# Nanobody substitutions at a mixed polar and nonpolar site

A surface that interleaves asparagine amides and exposed backbone with aromatic and aliphatic side chains sets a binder two tasks. It must replace the hydrogen bonds that polar groups lose when water leaves, and it must fit closely over the nonpolar patches between them. Here such a site lies on a pyridoxamine 5'-phosphate oxidase family protein from Thermoplasmata, and the binder is a nanobody. All structures and outcomes below are model predictions, untested by experiment.

Target sequence: MAKLTQQMADIFRNNKTIMLATASKDGVPNVAPMGMVILQDDLETIWIVDNYMNKTLCNLLDNPVCAISVVEPGTPPISFEFKGDVTIENSGADYEKAVAFAHSKSDKYPANNLLKIRIKEIYNETPGPGAGSKV

Starting nanobody: QWQLVESGGGLVQAGGSLRLSCTASGFTFSMNSMAWYRQTAGNEREWVAFIFPGGNTNYAKSVKGRFTISRDNAKNTVYLQMNSLKPEDTAVYYCATFEGDYSGDEPDLYWGQGTPVTVSS

Modelled complex:
Amino acid sequence: MAKLTQQMADIFRNNKTIMLATASKDGVPNVAPMGMVILQDDLETIWIVDNYMNKTLCNLLDNPVCAISVVEPGTPPISFEFKGDVTIENSGADYEKAVAFAHSKSDKYPANNLLKIRIKEIYNETPGPGAGSKV
Amino acid sequence: QWQLVESGGGLVQAGGSLRLSCTASGFTFSMNSMAWYRQTAGNEREWVAFIFPGGNTNYAKSVKGRFTISRDNAKNTVYLQMNSLKPEDTAVYYCATFEGDYSGDEPDLYWGQGTPVTVSS
């Protein structure tokens, strides 16, 4: 388990879209943008609402791990990588909260699954001293 | 090229059942989500049901408990079992899919030709 600092949380929440990386069991990568993302108050869990996932969902059903990259633009840019394990829900109280979140943006969204990401490792990817180090 | 062909529509009495089929070609069927939409006269198409890789499903409120979406990856086919049909279920039913992964704006959908369903009282 790894916990985001307040700085990491601020950068995460300021990103309209995060990049979610997954891979098949054979190591074939996929990266896709995600816009319905909620960093939980524990700063250890990330929720993503699945409206229109194909390859990402295929990967996670077979290989339930992911990586997320966030970047705050600047000179230099501030950047982190979050690596975690994924569980997928389509019923229950947490799922119903995720449906409500999606429908607060538009009732057209099917809100098909909730991805729950438990953060395991965090890496500093900001250029300069400490770039690439585990936090 | 991506192709979706619906079948199984027709005329049925209220309270009856129909099973729609959609055969797909031109993409890796097992890796794509499949959906049914419907369109009543003078209205936009509305989603009815989704089925995802791995078999997870979701339904519009108006059909939940009455309709069942399923898929057979070996036959590249998605089904819609429609039970307890009502006159308001009268519509043209469309099979649909989309490419890519996205949790924001709606993707461009690929459509079949549609199969008409009429539910009489």

Residues are numbered sequentially along each chain, without an antibody numbering scheme. The nanobody approaches the site with its three variable loops, CDR1, CDR2 and CDR3. Each variant is made from the running best, initially the starting design, and compared with it.

## S33Q and N56Y

Predicted affinity decreases with S33Q in CDR1 and N56Y in CDR2. Binder S33 originally hydrogen-bonds to target N54 and the backbone of target M53, whereas binder N56 only grazes target N90 and N113. The variant cannot be placed reliably, so its contacts are unknown. Glutamine may be too long for the serine's position, but either substitution could be responsible.

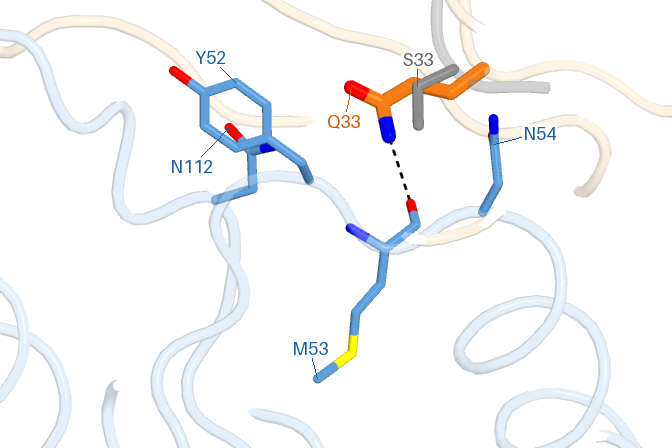
S33Q near target M53 and N54, with the old side chain gray, the new one orange and target residues blue. In every panel, a dashed line is a polar contact in that particular model; the discussion ignores those that don't recur across predictions.

## G54D and N56I

The CDR2 pair G54D and N56I is disfavored by the calculation. Both original residues lie at the margin of the interface, with binder G54 just reaching target L61. No dependable complex emerges. Placing a charge beside a leucine and removing a polar amide are both plausible costs.

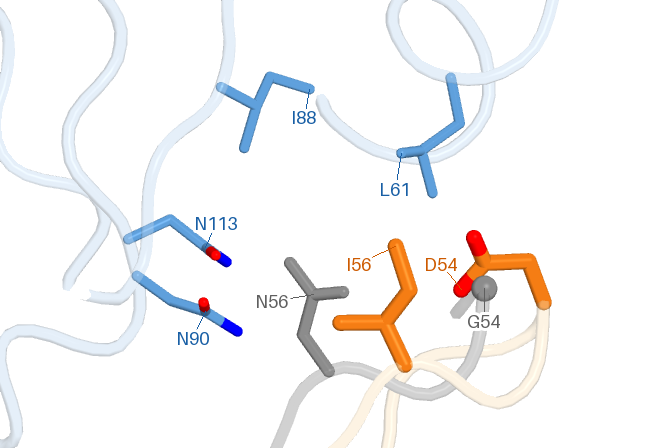
N56I and G54D with target L61, I88, N90 and N113.

## F98Y, D101L and Y102M

With F98Y, D101L and Y102M in CDR3, computed binding goes down sharply. Binder D101 normally hydrogen-bonds to target N30 and to the backbone of target N54, K55 and T56, at the start of a helix. A carboxylate suits the free NH groups of a first helical turn, which leucine cannot satisfy. D101L is therefore the likeliest cause, although two residues contacting target Y52 also change and the new arrangement is uncertain.

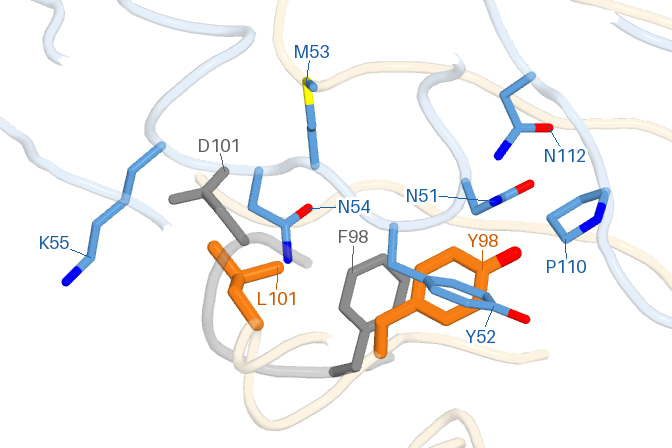
D101L and F98Y beside target Y52, M53, N54 and K55.

## F98V, D105E and P107E

Combining F98V, D105E and P107E in CDR3 is computed to be strongly unfavorable. In the running best, binder F98 and P107 both rest against target Y52, while binder D105 lightly brushes it. The model finds no trustworthy placement for the variant. A smaller side chain at 98 and a charged one at 107 could deprive that tyrosine of nonpolar cover.

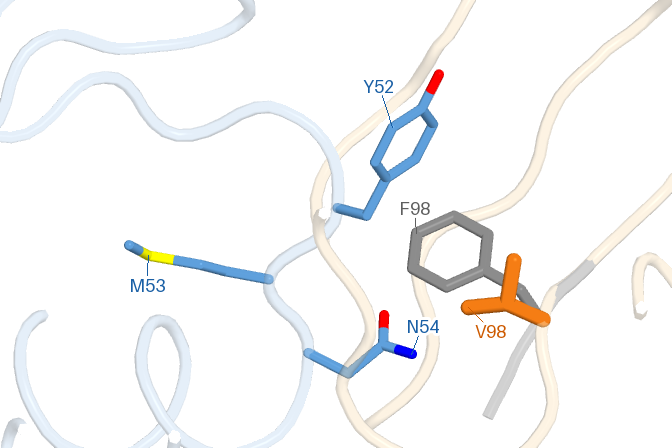
F98V, laid onto the earlier design's pose, with target Y52, M53 and N54.

## G104Y

G104Y in CDR3 leaves predicted affinity essentially unchanged. The glycine's backbone hydrogen bond to target Y109 gives way to packing of the tyrosine against target G35. Binder S103 also loses its bond to the backbone of target M36, and binder D101 its packing against target N54. Gains and losses may cancel, and the substitution is not retained.

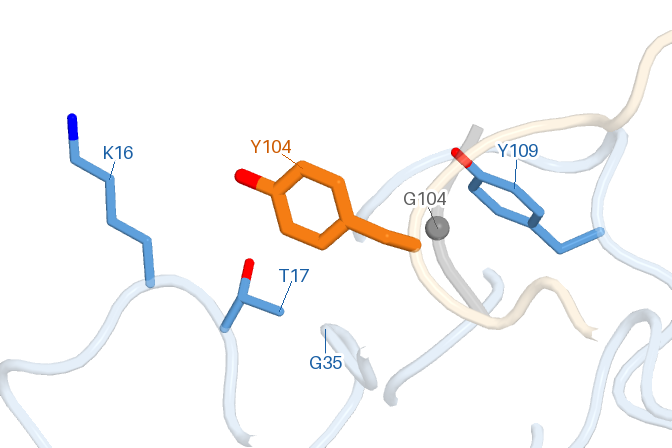
G104Y among target K16, T17, G35 and Y109.

## F52Y, F98Y and P107W

The variant carrying F52Y, F98Y and P107W is inferior by the score. Binder F52, in CDR2, starts against target L57 and N112, and the two CDR3 residues lie against target Y52. Each substitution enlarges a side chain already in contact, so crowding is possible, but the modelled complex is too uncertain to show it.

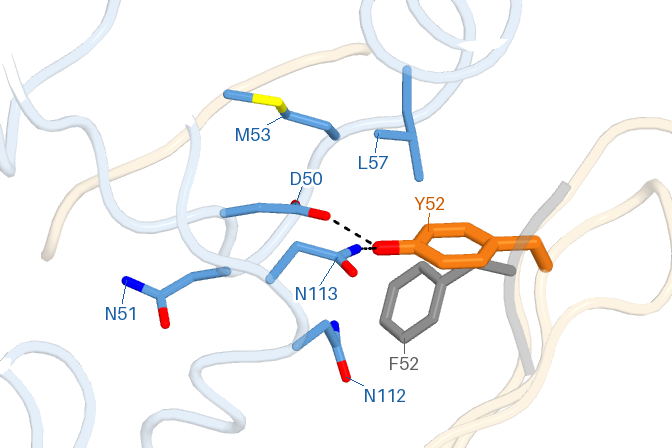
Binder F52Y with target M53, L57, N112 and N113.

## N32Y and G104Y

When N32Y in CDR1 accompanies G104Y, predicted affinity decreases. Binder N32 has only slight contact with target N54 beforehand, and the variant's binding geometry is unresolved. Since G104Y alone is neutral in this background, the cost probably comes from the bulky ring at 32 or from the combination.

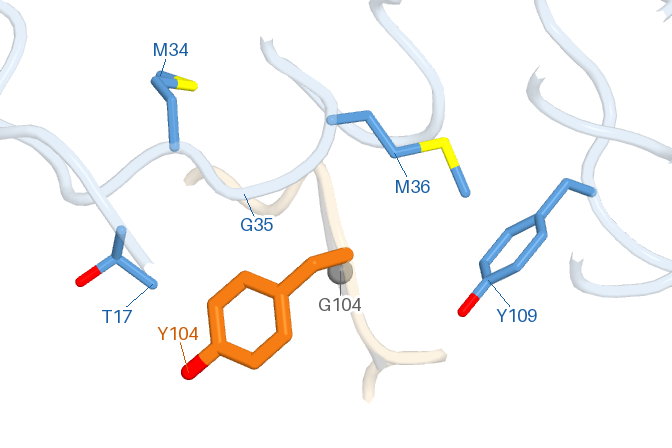
G104Y with target M34, G35, M36 and Y109.

## N56D and F98Y

N56D in CDR2 together with F98Y in CDR3 is favored by the calculation. Binder D56 forms a hydrogen bond to target N90, which the asparagine scarcely reached. Binder Y98 preserves the phenylalanine's packing against target Y52 and N54 and its backbone bond to the latter. The added bond may help, but neither substitution is isolated. Both enter the new running best.

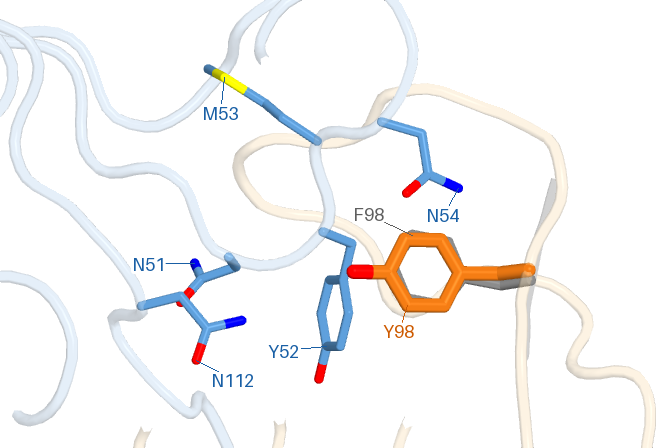
F98Y beside target N51, Y52, M53 and N54.

## F29V, D56N and G104Y

Computed binding goes up with F29V, the reversion D56N and G104Y. This time binder Y104 lies against target G35 and M36 while keeping the backbone bond to target Y109, so it may add contact without the earlier sacrifice. Binder position 56 gives up its bond to target N90, and position 29 in CDR1 has no persistent target contact with either side chain. Credit cannot be divided, and all three substitutions are carried forward alongside F98Y.

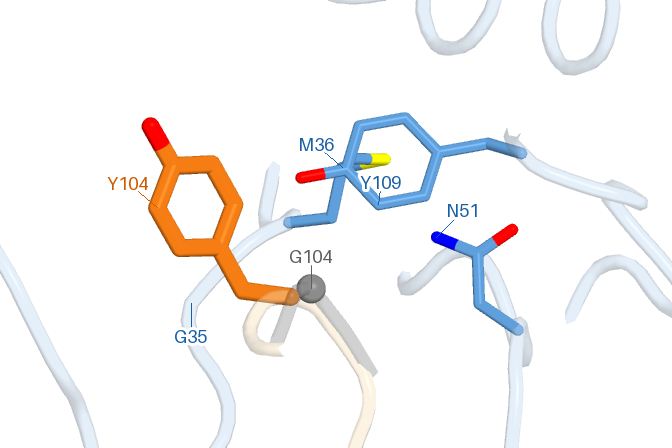
G104Y with target G35, M36, N51 and Y109.

## V29F and Y104F

The pair V29F and Y104F is far inferior by the score. Binder F104 keeps the backbone bond to target Y109, but its packing shifts from target G35 and M36 to P33, M34 and G35. Other CDR3 contacts rearrange, with some gains, and binder position 29 still makes no lasting contact. These changes do not readily explain so large a loss, which could stem from the missing hydroxyl or an indirect effect of position 29.

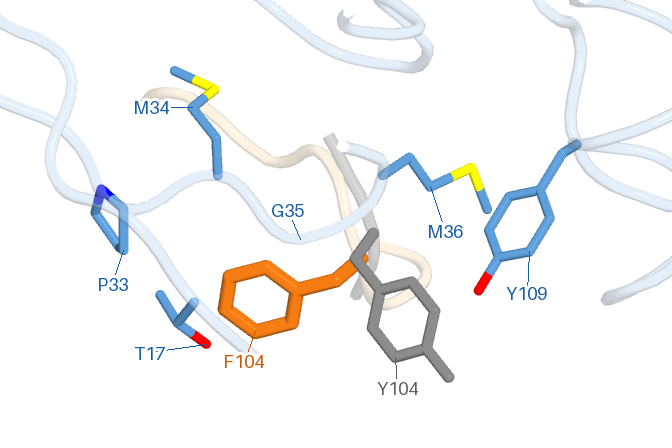
Y104F among target P33, M34, G35, M36 and Y109.

## N58M

With N58M alone in CDR2, predicted affinity increases. The asparagine hydrogen-bonds to target N112 and the backbone of target P110, whereas methionine packs against both residues. Nearby, binder F52 gains contact with target P110, binder P53 with target L57, and binder N56 bonds to target N90. Binder S33 loses a bond to target M53, and framework E44 and W47 lose polar links to target K108. A flexible nonpolar side chain seems to seat CDR2 well enough to outweigh those losses, and this variant becomes the running best.

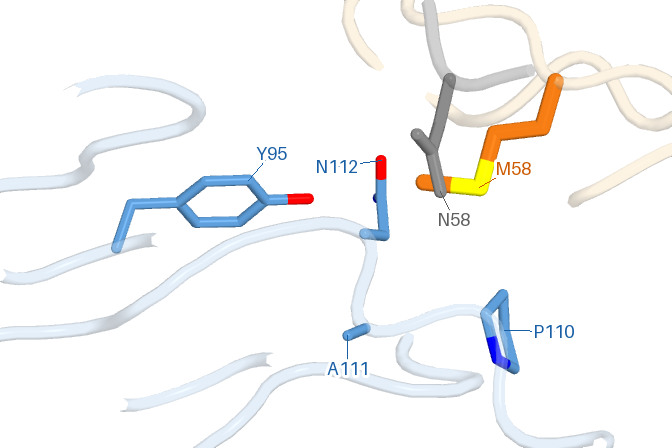
N58M with target Y95, P110, A111 and N112.

## S33T, E106Q and P107S

S33T in CDR1, with E106Q and P107S in CDR3, is computed to be unfavorable. Threonine preserves the serine's hydrogen bonds to target N54, but neither new CDR3 residue stays in touch with the target. The lost packing of binder P107 against target Y52 is a reasonable explanation, though binder N32, N56 and Y104 also lose contacts.

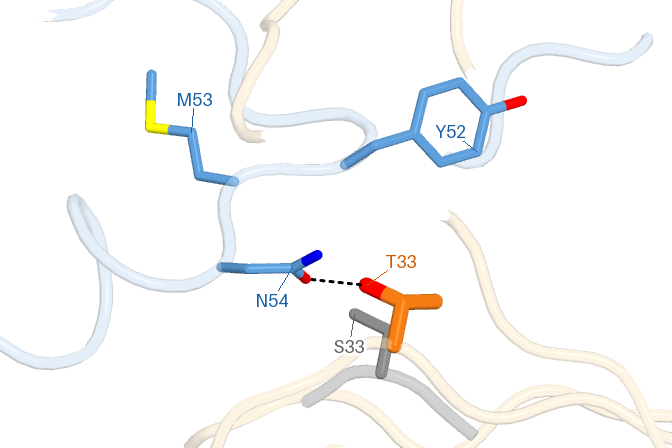
S33T beside target Y52, M53 and N54.

## F52Y

On its own, F52Y in CDR2 makes computed binding go down steeply. Binder F52 sits against target P110 and N112 in the running best, and the variant has no reliable docked structure. Because only a hydroxyl is added, the ring's tip probably lacks either the room or a suitable partner for a polar group.

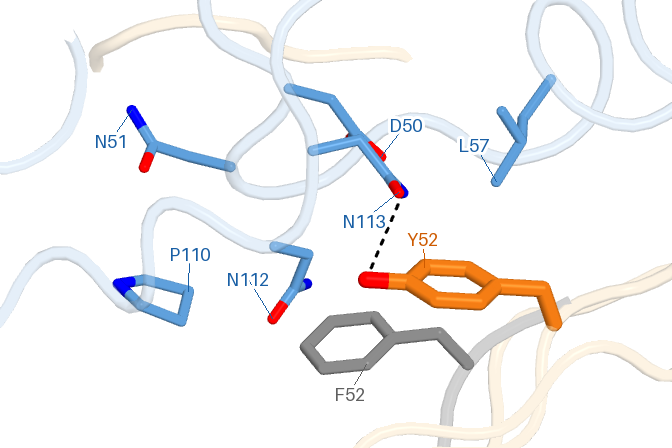
Binder F52Y with target D50, N51, L57, P110 and N112.

## G100I

G100I in CDR3 is strongly disfavored by the calculation. The glycine backbone hydrogen-bonds to target N54, while isoleucine loses that bond and only skims target Y52 and N54. Binder N56 also loses its bond to the backbone of target N112. A branched side chain may distort the loop just before binder D101.

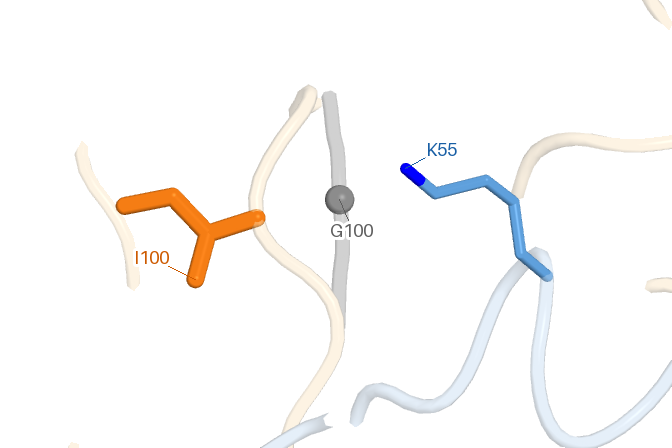
G100I near target K55.

## G100N

Predicted affinity decreases greatly with G100N. The backbone bond to target N54 again disappears, leaving marginal contact, and binder S103 loses its bond to the backbone of target M36. Since polar and nonpolar replacements fare alike, the position probably depends on glycine's small size or backbone freedom.

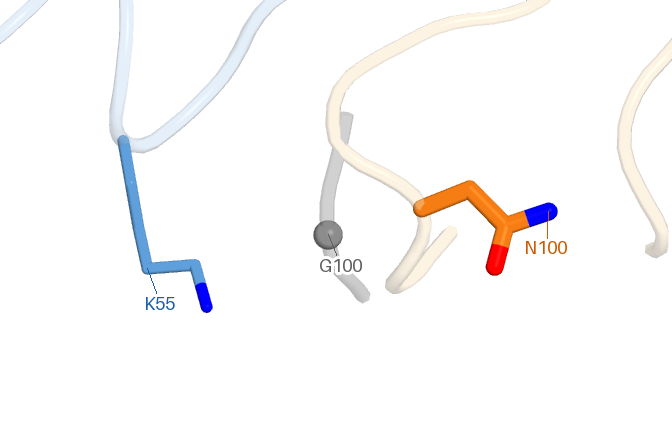
G100N near target K55.

## N32R and M58N

N32R in CDR1 with the reversion M58N is inferior by the score. In the running best, binder N32 both packs against and hydrogen-bonds to target N54, which arginine hardly contacts. Binder N58 recovers its polar bonds and the framework links to target K108 return, but binder F52 loses target P110 and binder N56 its bond to target N90. The result agrees with the earlier preference for methionine and leaves arginine's share uncertain.

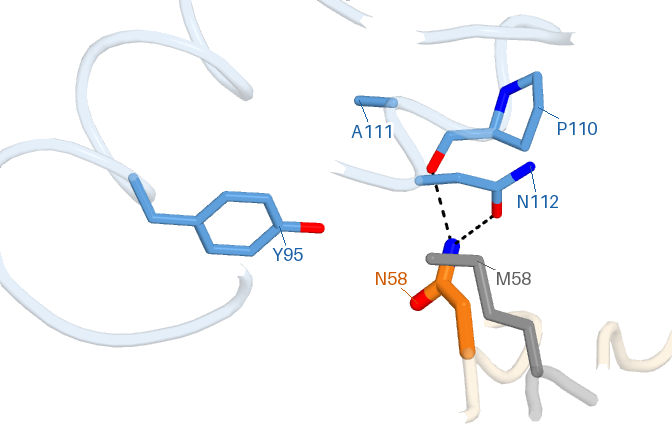
M58N with target Y95, P110, A111 and N112.

## G54D and N56L

The CDR2 combination G54D and N56L is computed to be highly unfavorable. Binder D54 gains packing against target L57 and L61 and a hydrogen bond to target N113. Leucine, however, cannot reproduce the bonds that binder N56 now makes to target N90, N112 and N113. Losing that network may dominate, although partial burial of the new carboxylate could also contribute.

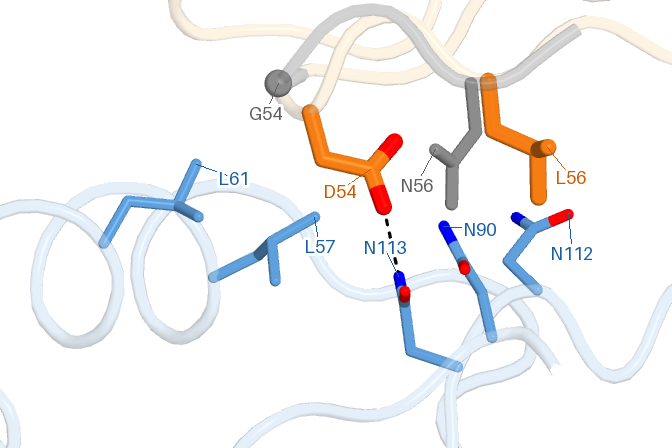
N56L and G54D with target L57, L61, N90, N112 and N113.

## F29V, N58M, F98Y and G104Y together

The best design overall is the one produced by the N58M step. It differs from the start by F29V, N58M, F98Y and G104Y, and is far superior to it by the score.

Final nanobody: QWQLVESGGGLVQAGGSLRLSCTASGFTVSMNSMAWYRQTAGNEREWVAFIFPGGNTMYAKSVKGRFTISRDNAKNTVYLQMNSLKPEDTAVYYCATYEGDYSYDEPDLYWGQGTPVTVSS

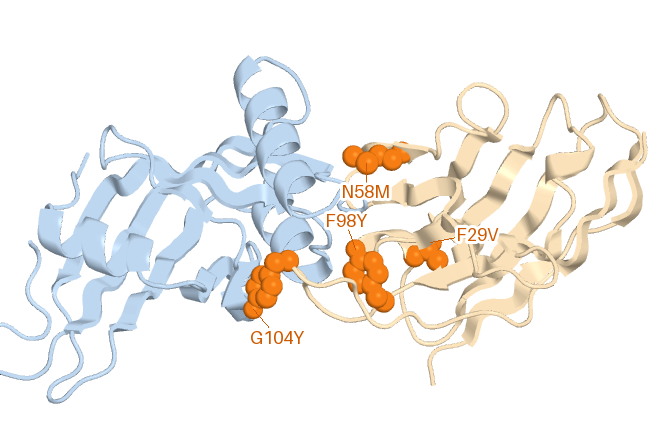
The final complex, with the target pale blue, the binder pale orange and side chains that differ from the start as orange spheres.

In this confidently modelled interface, the predictions favor a CDR3 that satisfies the target's exposed backbone. Binder D101 caps the helix beginning at target N54, binder Y102 pairs backbone to backbone with target Y52, and the small hydroxyl side chain of binder S103 reaches target G35 and M36. Glycine is preferred at binder position 100. An aromatic ring at 98 and proline at 107 cover target Y52, while the compact polar residues N32 and S33 of CDR1 engage target N54. Tyrosine at binder position 104 is part of an improvement only in combination, and the role of binder V29 remains unexplained.

In CDR2, the calculations favor phenylalanine at 52 and methionine at 58 against target P110 and N112, with a small hydrogen-bonding side chain at binder position 56. The clearest things to avoid, each tested alone, are a hydroxyl on binder F52 and isoleucine or asparagine in place of binder G100. Combined substitutions also argue, less directly, against nonpolar residues at binder positions 56 and 101, bulky ones at 32 and 33, aspartate at 54 and loss of the proline at 107.